The starting design was a 75-residue minibinder, modelled with its first strand lying along a loop of the target, a FeoA domain from Peptoniphilus.

Target sequence: MLSLLMAPLNVNFKILRVKTLRNSDVTESHLANLGFVKGAVIKVVNENDGNLIVSIKDARVAIGKDIAKKIMVEEM

Starting binder sequence: SYNGLVRKVLELRYEAVKNILTDDLYREAKKLGATIKEDKKNGYVTFPVYAKSEKDAEEIIRSLIRLVKKKLAQQ

Predicted structure:
């Protein structure tokens, strides 16, 4: 099982699950509203100022490393 | 420009994979048809792949992803 934090850039992955987010500024419901849900297709586009820039649905979203390591993905 | 070959590159953040950049990884990547280039200055590691078709290049990329995933799981 691979976390999004370890994922190759510019490769589409499918979200398997989002692990429990302790001590985070972002809740699981906020991530779900942004499209971070099981089965969603996600791609890391870039890294900027210690954040991962990800493409999910039709949007680009910056997420921190603590969040990215909790998003588990599988190659398609 | 690849003399009729398709080129693809698997790119990873150096910090994601620095602990698995071993002789064993280099050897296994080579068996799959890829080299490994470390760019510590810019913080990336790349696996350039050349193949006769888009499908063949994609299959090699998928095999490299599985290799990296396996090595990371062994950490």
């Amino acid at each position: 099982m691979l976390s999004l934090l370890m994922a190759p850039l510019n490769v589409n992955f499918k979200i398997l699950r989002v692990k429990t987010l302790r001590n985070s500024d972002v809740t699981e419901s906020h991530l779900a509203n942004l499209g971070f849900v099981k089965g969603a297709v996600i791609k890391v586009v870039n890294e900027n100022d210690g954040n991962l820039i990800v493409s999910i649905k039709d949007a680009r979203v910056a997420i921190g490393k603590d969040i990215a390591k909790k998003i588990m993905v599988e190659e398609m | 420009s690849y003399n009729g070959l398709v080129r693809k590159v698997l790119e990873l953040r150096y910090e994601a994979v620095k602990n698995i950049l071993t002789d064993d990884l280099y050897r296994e990547a080579k068996k799959l048809g890829a080299t490994i280039k470390e760019d510590k200055k810019n913080g990336y590691v790349t696996f350039p792949v050349y193949a006769k078709s888009e499908k063949d290049a994609e299959e090699i990329i998928r095999s490299l992803i599985r290799l990296v995933k396996k090595k990371l799981a062994q950490q």

Binder residues L10 to R13 ran past target P8 and L9, with R13 reaching across to target E47. Binder A16 and Y44 rested on target M6 and L9, respectively, while I65, K69 and L72 faced the target from the binder's second helix. All structures and outcomes described here were computed, and no affinity was measured. Each step tested one replacement in the binder against the reference, the best design up to that point.

The first step was K69Q, at a second-helix lysine that lay against target L2 and formed a salt bridge with target E75. The replacement was predicted to be neutral and was not kept. Q69 contacted target M1 and L2 and hydrogen-bonded to the M1 backbone, while binder R66 took up a salt bridge with E75. These interactions may have offset the loss of the lysine's charge.

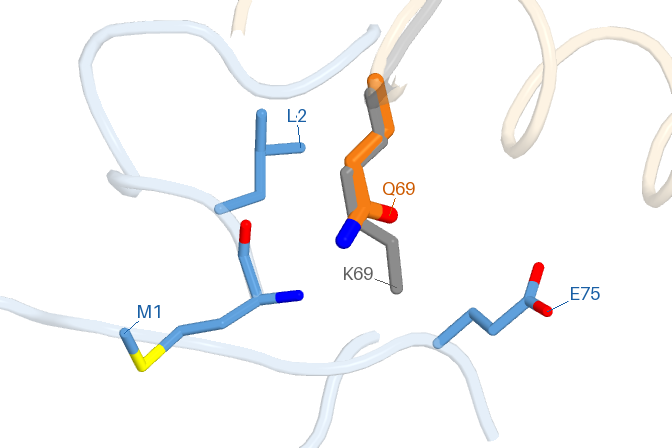
K69Q is shown with target M1, L2 and E75, with the old side chain in gray, the new one in orange and target residues in blue. The close-ups each come from a single predicted structure, whose polar contacts are dashed; only those that persist from model to model count as bonds in the text.

L12K put a lysine in place of a first-strand leucine that rested on target P8. The variant ranked far worse, and its position on the target could not be modelled reliably. The proline ring offers a nonpolar surface, which would probably do little to repay the cost of stripping water from a charged group.

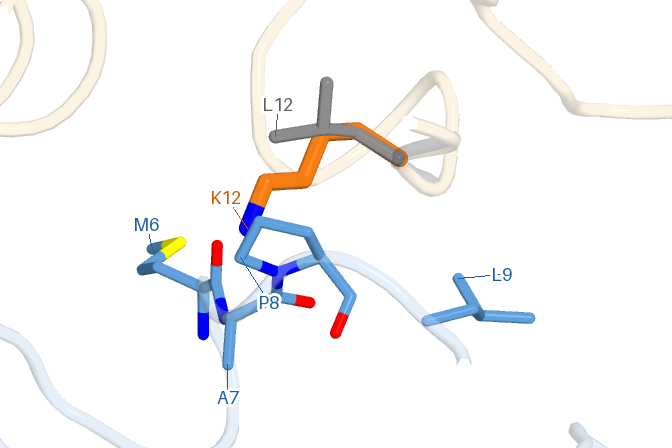
L12K is overlaid on the reference pose beside target M6, A7, P8 and L9.

In a binder loop, A16I replaced the alanine that touched target M6. Predicted affinity decreased sharply, and no dependable complex emerged. The space beside the methionine may accommodate a methyl group but little more.

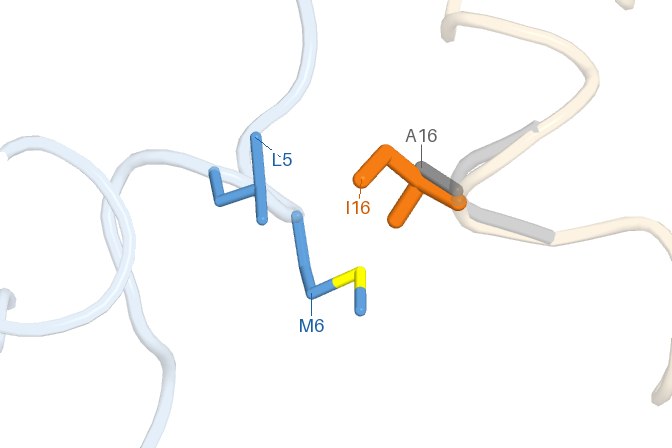
A16I is placed on the reference pose near target L5 and M6.

L10Q exchanged the other leucine lying on target P8 for a polar amide. The result was a large predicted loss, with the binding mode left uncertain. Glutamine was probably a poor substitute for a hydrocarbon side chain against the proline.

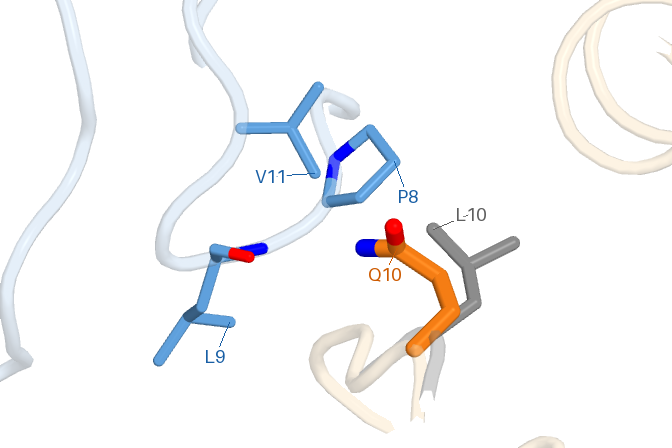
L10Q is superimposed on the reference pose with target P8, L9 and V11.

E11L altered the first-strand residue whose backbone was hydrogen-bonded to the backbone of target L9. This variant was predicted to bind far worse and had no well-defined placement. Leucine can make the same main-chain bond, so the contacts did not explain the result.

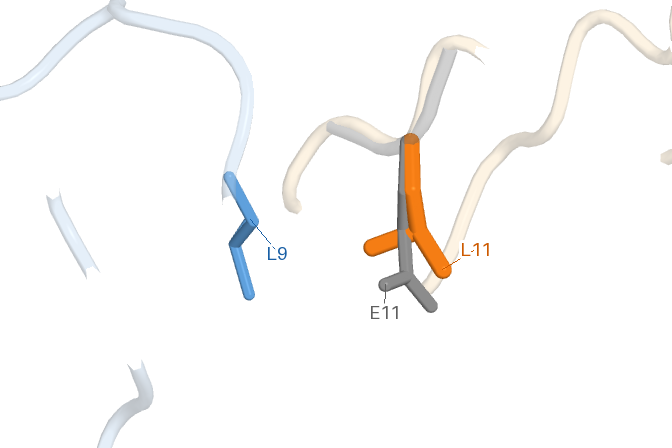
E11L is shown on the reference pose next to target L9.

L10I swapped the leucine on target P8 for its isomer. It ranked far worse, and the modelled arrangement was too uncertain to assign contacts. Isoleucine is similarly hydrophobic but branches closer to the backbone, which suggested that shape mattered here as well as nonpolar character.

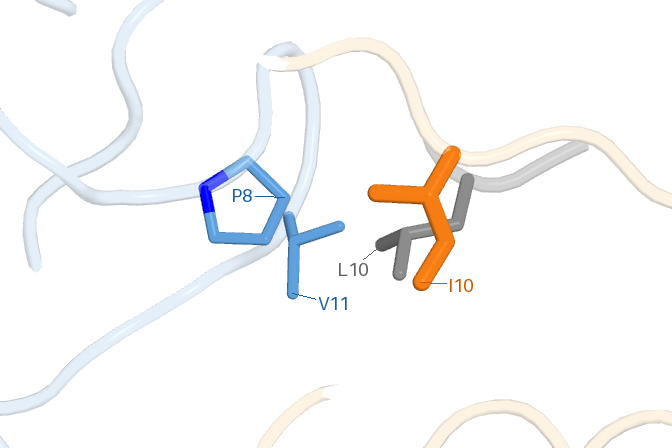
L10I is shown with target P8 and V11.

On the second helix, R62W replaced an arginine that only grazed target M76. The replacement was predicted to be strongly deleterious and yielded no trustworthy complex. So slight a contact did not account for the loss, although a bulky indole might crowd the rim of the interface or disturb the binder itself.

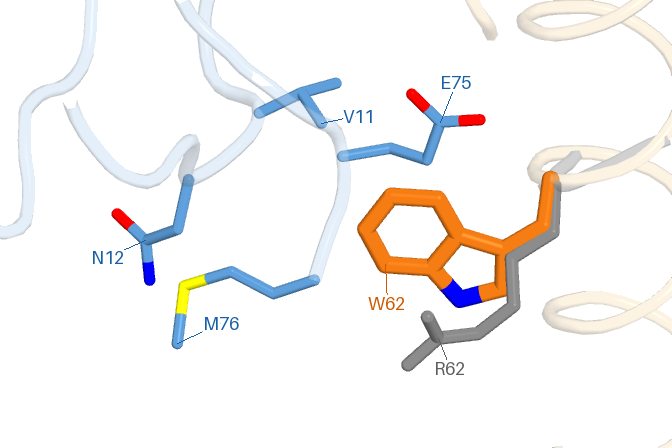
R62W is overlaid on the reference pose near target V11, N12, E75 and M76.

E11T placed threonine at the position that paired, backbone to backbone, with target L9. It produced a large predicted gain and became the reference. T11 kept the hydrogen bond and also packed against L9. Threonine is short, polar and branched at the beta carbon, so it may have steadied the strand and fitted beside L9 in a way that glutamate and leucine did not.

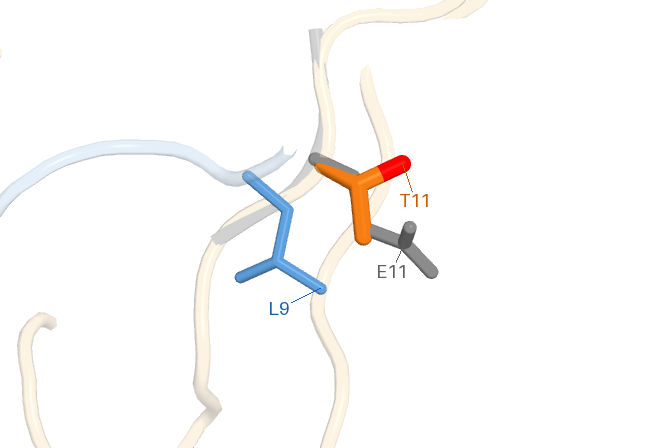
E11T is shown beside target L9.

With T11 in place, K69N shortened the side chain that contacted target L2 and E75 and paired with the charge of the latter. Predicted affinity fell steeply, and the binder could not be placed with confidence. Glutamine had been tolerated in the starting design, so charge alone was an unlikely explanation. Asparagine may have been too short to make the compensating contacts near target M1.

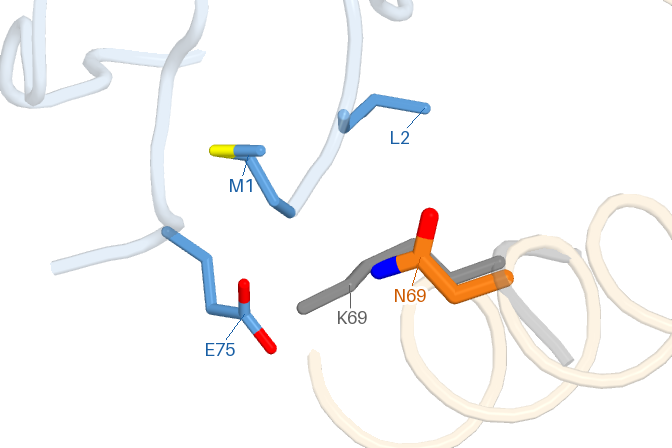
K69N is placed on the reference pose with target M1, L2 and E75.

T11M introduced a long, flexible side chain where threonine both packed against target L9 and shared a backbone hydrogen bond with it. The variant ranked far worse and gave no reliable binding geometry. Together with E11L, this suggested that larger nonpolar residues could not reproduce threonine's compact fit or its preference for a strand.

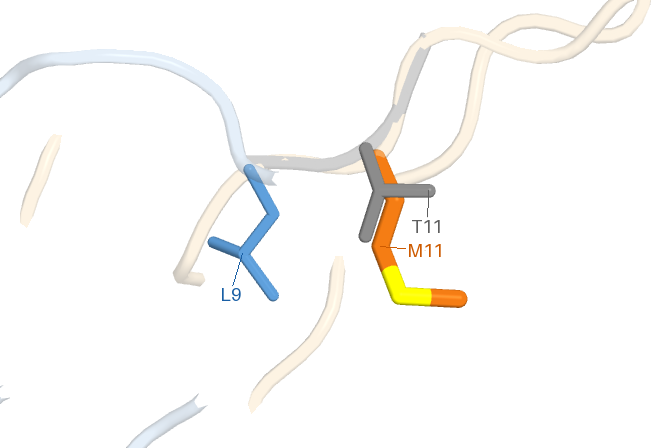
T11M is superimposed on the reference pose next to target L9.

R13M replaced an arginine that hydrogen-bonded to the backbone of target L5, lay against target E47 and L52, and formed a salt bridge with E47. The arginine also sat near the like charge of target K65. A large predicted loss followed, and the complex was poorly defined. Methionine could supply neither polar interaction, which probably outweighed any relief from repulsion by K65.

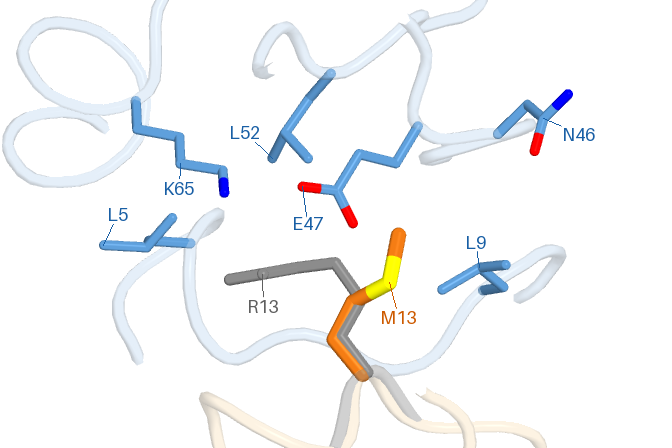
R13M is overlaid on the reference pose among target L5, L9, N46, E47, L52 and K65.

L72K changed the second-helix leucine that sat against target M6. This design was predicted to bind far worse. K72 still reached M6, but binder I65 lost a contact it made with target V11 in the reference. A charge beside the methionine was probably unfavorable and may have shifted the helix.

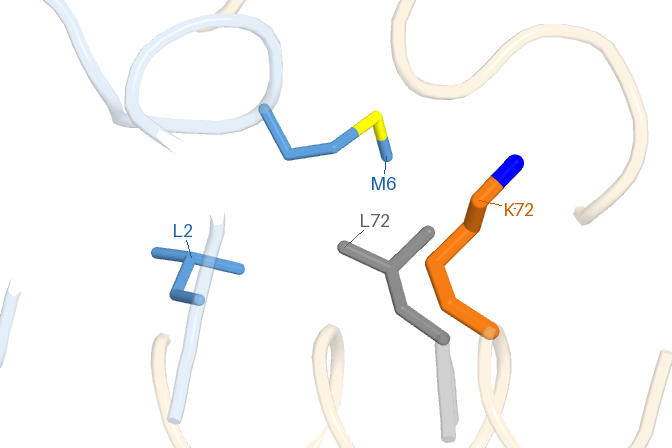
L72K is shown with target L2 and M6.

A16E put an acidic side chain at the loop position that also touched target M6. It was predicted to be strongly deleterious, with no credible placement of the binder. Since both a nonpolar and a charged replacement had fared badly, limited room was the simplest inference, though the charge may have added to the cost.

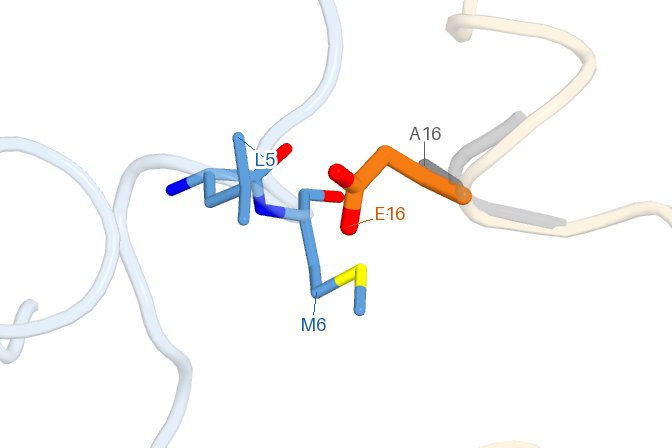
A16E is shown on the reference pose beside target L5 and M6.

L12Y substituted an aromatic ring for the leucine on target P8. Predicted affinity increased, and the variant, carrying both T11 and Y12, became the reference. Y12 covered target A7 as well as P8. Elsewhere, binder Y44 gained a hydrogen bond to target N46, and binder K69 moved its packing from target L2 to M1. Aromatic rings often sit well against proline, and the broader, uncharged surface may have seated the binder more favorably.

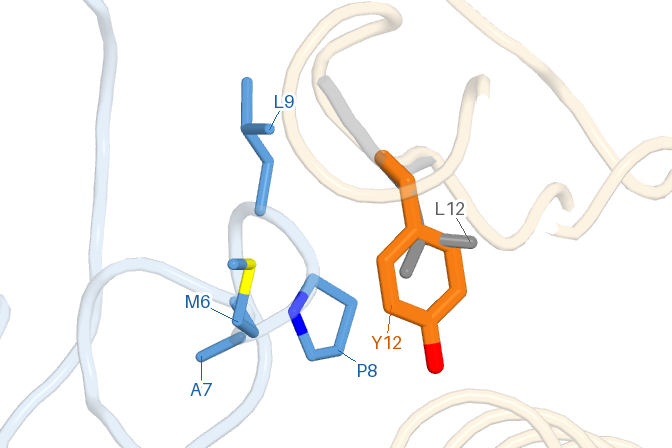
L12Y is shown with target M6, A7, P8 and L9.

R13W exchanged the arginine that engaged target L5, E47 and L52 for tryptophan. The variant ranked far worse than the new reference. W13 lay against target L9, V44, N46 and E47, but made neither the salt bridge nor the bond to the L5 backbone. Binder Y44 lost its hydrogen bond to N46, and binder K69 and L72 lost their packing on target M1 and M6, respectively. The large ring probably made its own contacts at the expense of the wider fit.

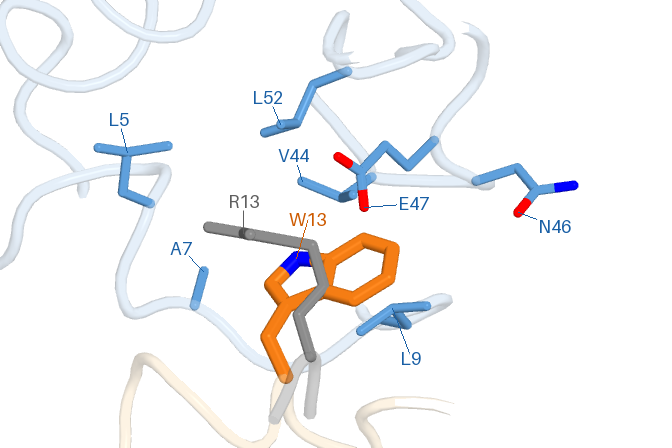
R13W is shown among target L5, A7, L9, V44, N46, E47 and L52.

R13L placed a smaller hydrophobic residue where the same arginine linked target E47 to the backbone of target L5. This was a predicted loss, though a milder one than with tryptophan. L13 touched target L9 and E47, and binder L72 again came away from target M6. Leucine may have disturbed its surroundings less, but none of the nonpolar replacements appeared to make up for arginine's polar interactions.

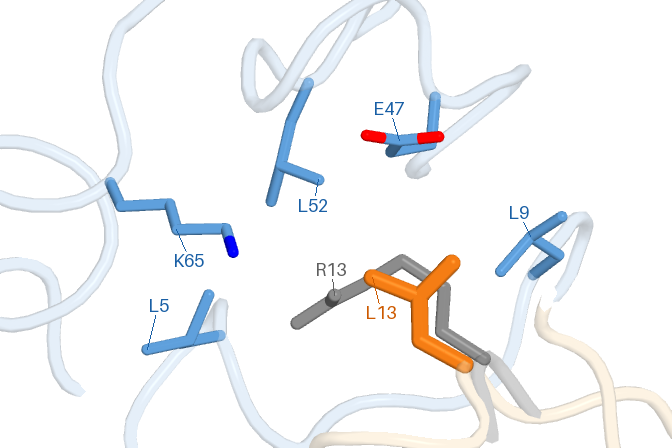
R13L is shown with target L5, L9, E47, L52 and K65.

On the third strand, Y44L replaced a tyrosine that rested on target L9 and hydrogen-bonded to target N46. Predicted affinity was essentially unchanged, and the reference kept its tyrosine. L44 only brushed L9 and could not form the hydrogen bond, suggesting that these interactions contributed little overall.

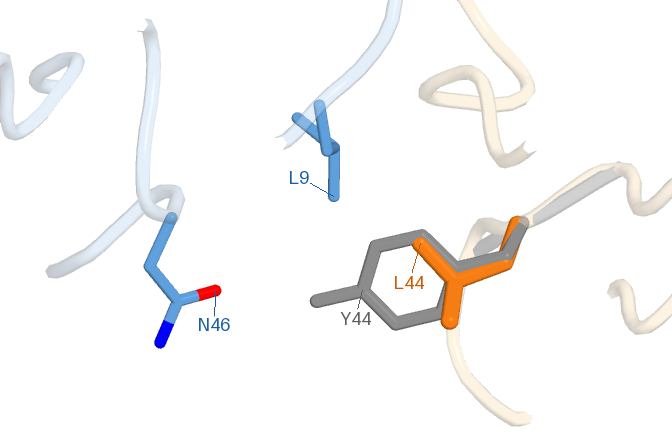
Y44L is shown beside target L9 and N46.

R66A trimmed a second-helix arginine that was in marginal contact with target E75. The variant ranked about the same and was not carried forward. A66 likewise made little contact with E75. With binder K69 supplying the salt bridge in the reference, the arginine was probably dispensable.

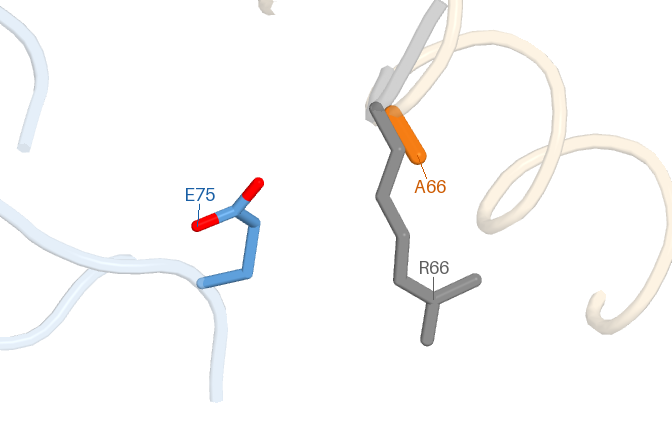
R66A is shown with target E75.

The best design of the series combined E11T and L12Y. It ranked far better than the starting design, and its interface was predicted with confidence.

Final binder sequence: SYNGLVRKVLTYRYEAVKNILTDDLYREAKKLGATIKEDKKNGYVTFPVYAKSEKDAEEIIRSLIRLVKKKLAQQ

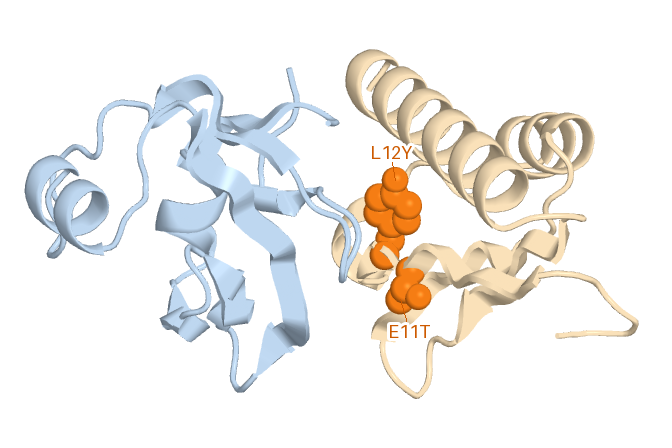
The whole final complex is shown with the target in pale blue, the binder in pale orange and the side chains of binder T11 and Y12 as orange spheres.

Overall, the predictions favored a binder whose first strand fitted closely along the target loop from A7 to L9. The preferred binder residues were leucine at position 10 against target P8, a compact threonine at 11 paired with the backbone of target L9, and tyrosine at 12 across target A7 and P8. Position 13 favored arginine, which could reach both target E47 and the L5 backbone. Around target M6, the models preferred a small alanine at binder position 16 and a nonpolar leucine at 72. Binder position 69 suited a long polar side chain, either lysine or glutamine, whereas positions 44 and 66 each tolerated the one replacement tried.

The predictions disfavored a polar or beta-branched residue at binder position 10, leucine or methionine at 11, lysine at 12 or 72, and nonpolar residues at 13. They also argued against added bulk at 16, tryptophan at 62 and the shorter asparagine at 69.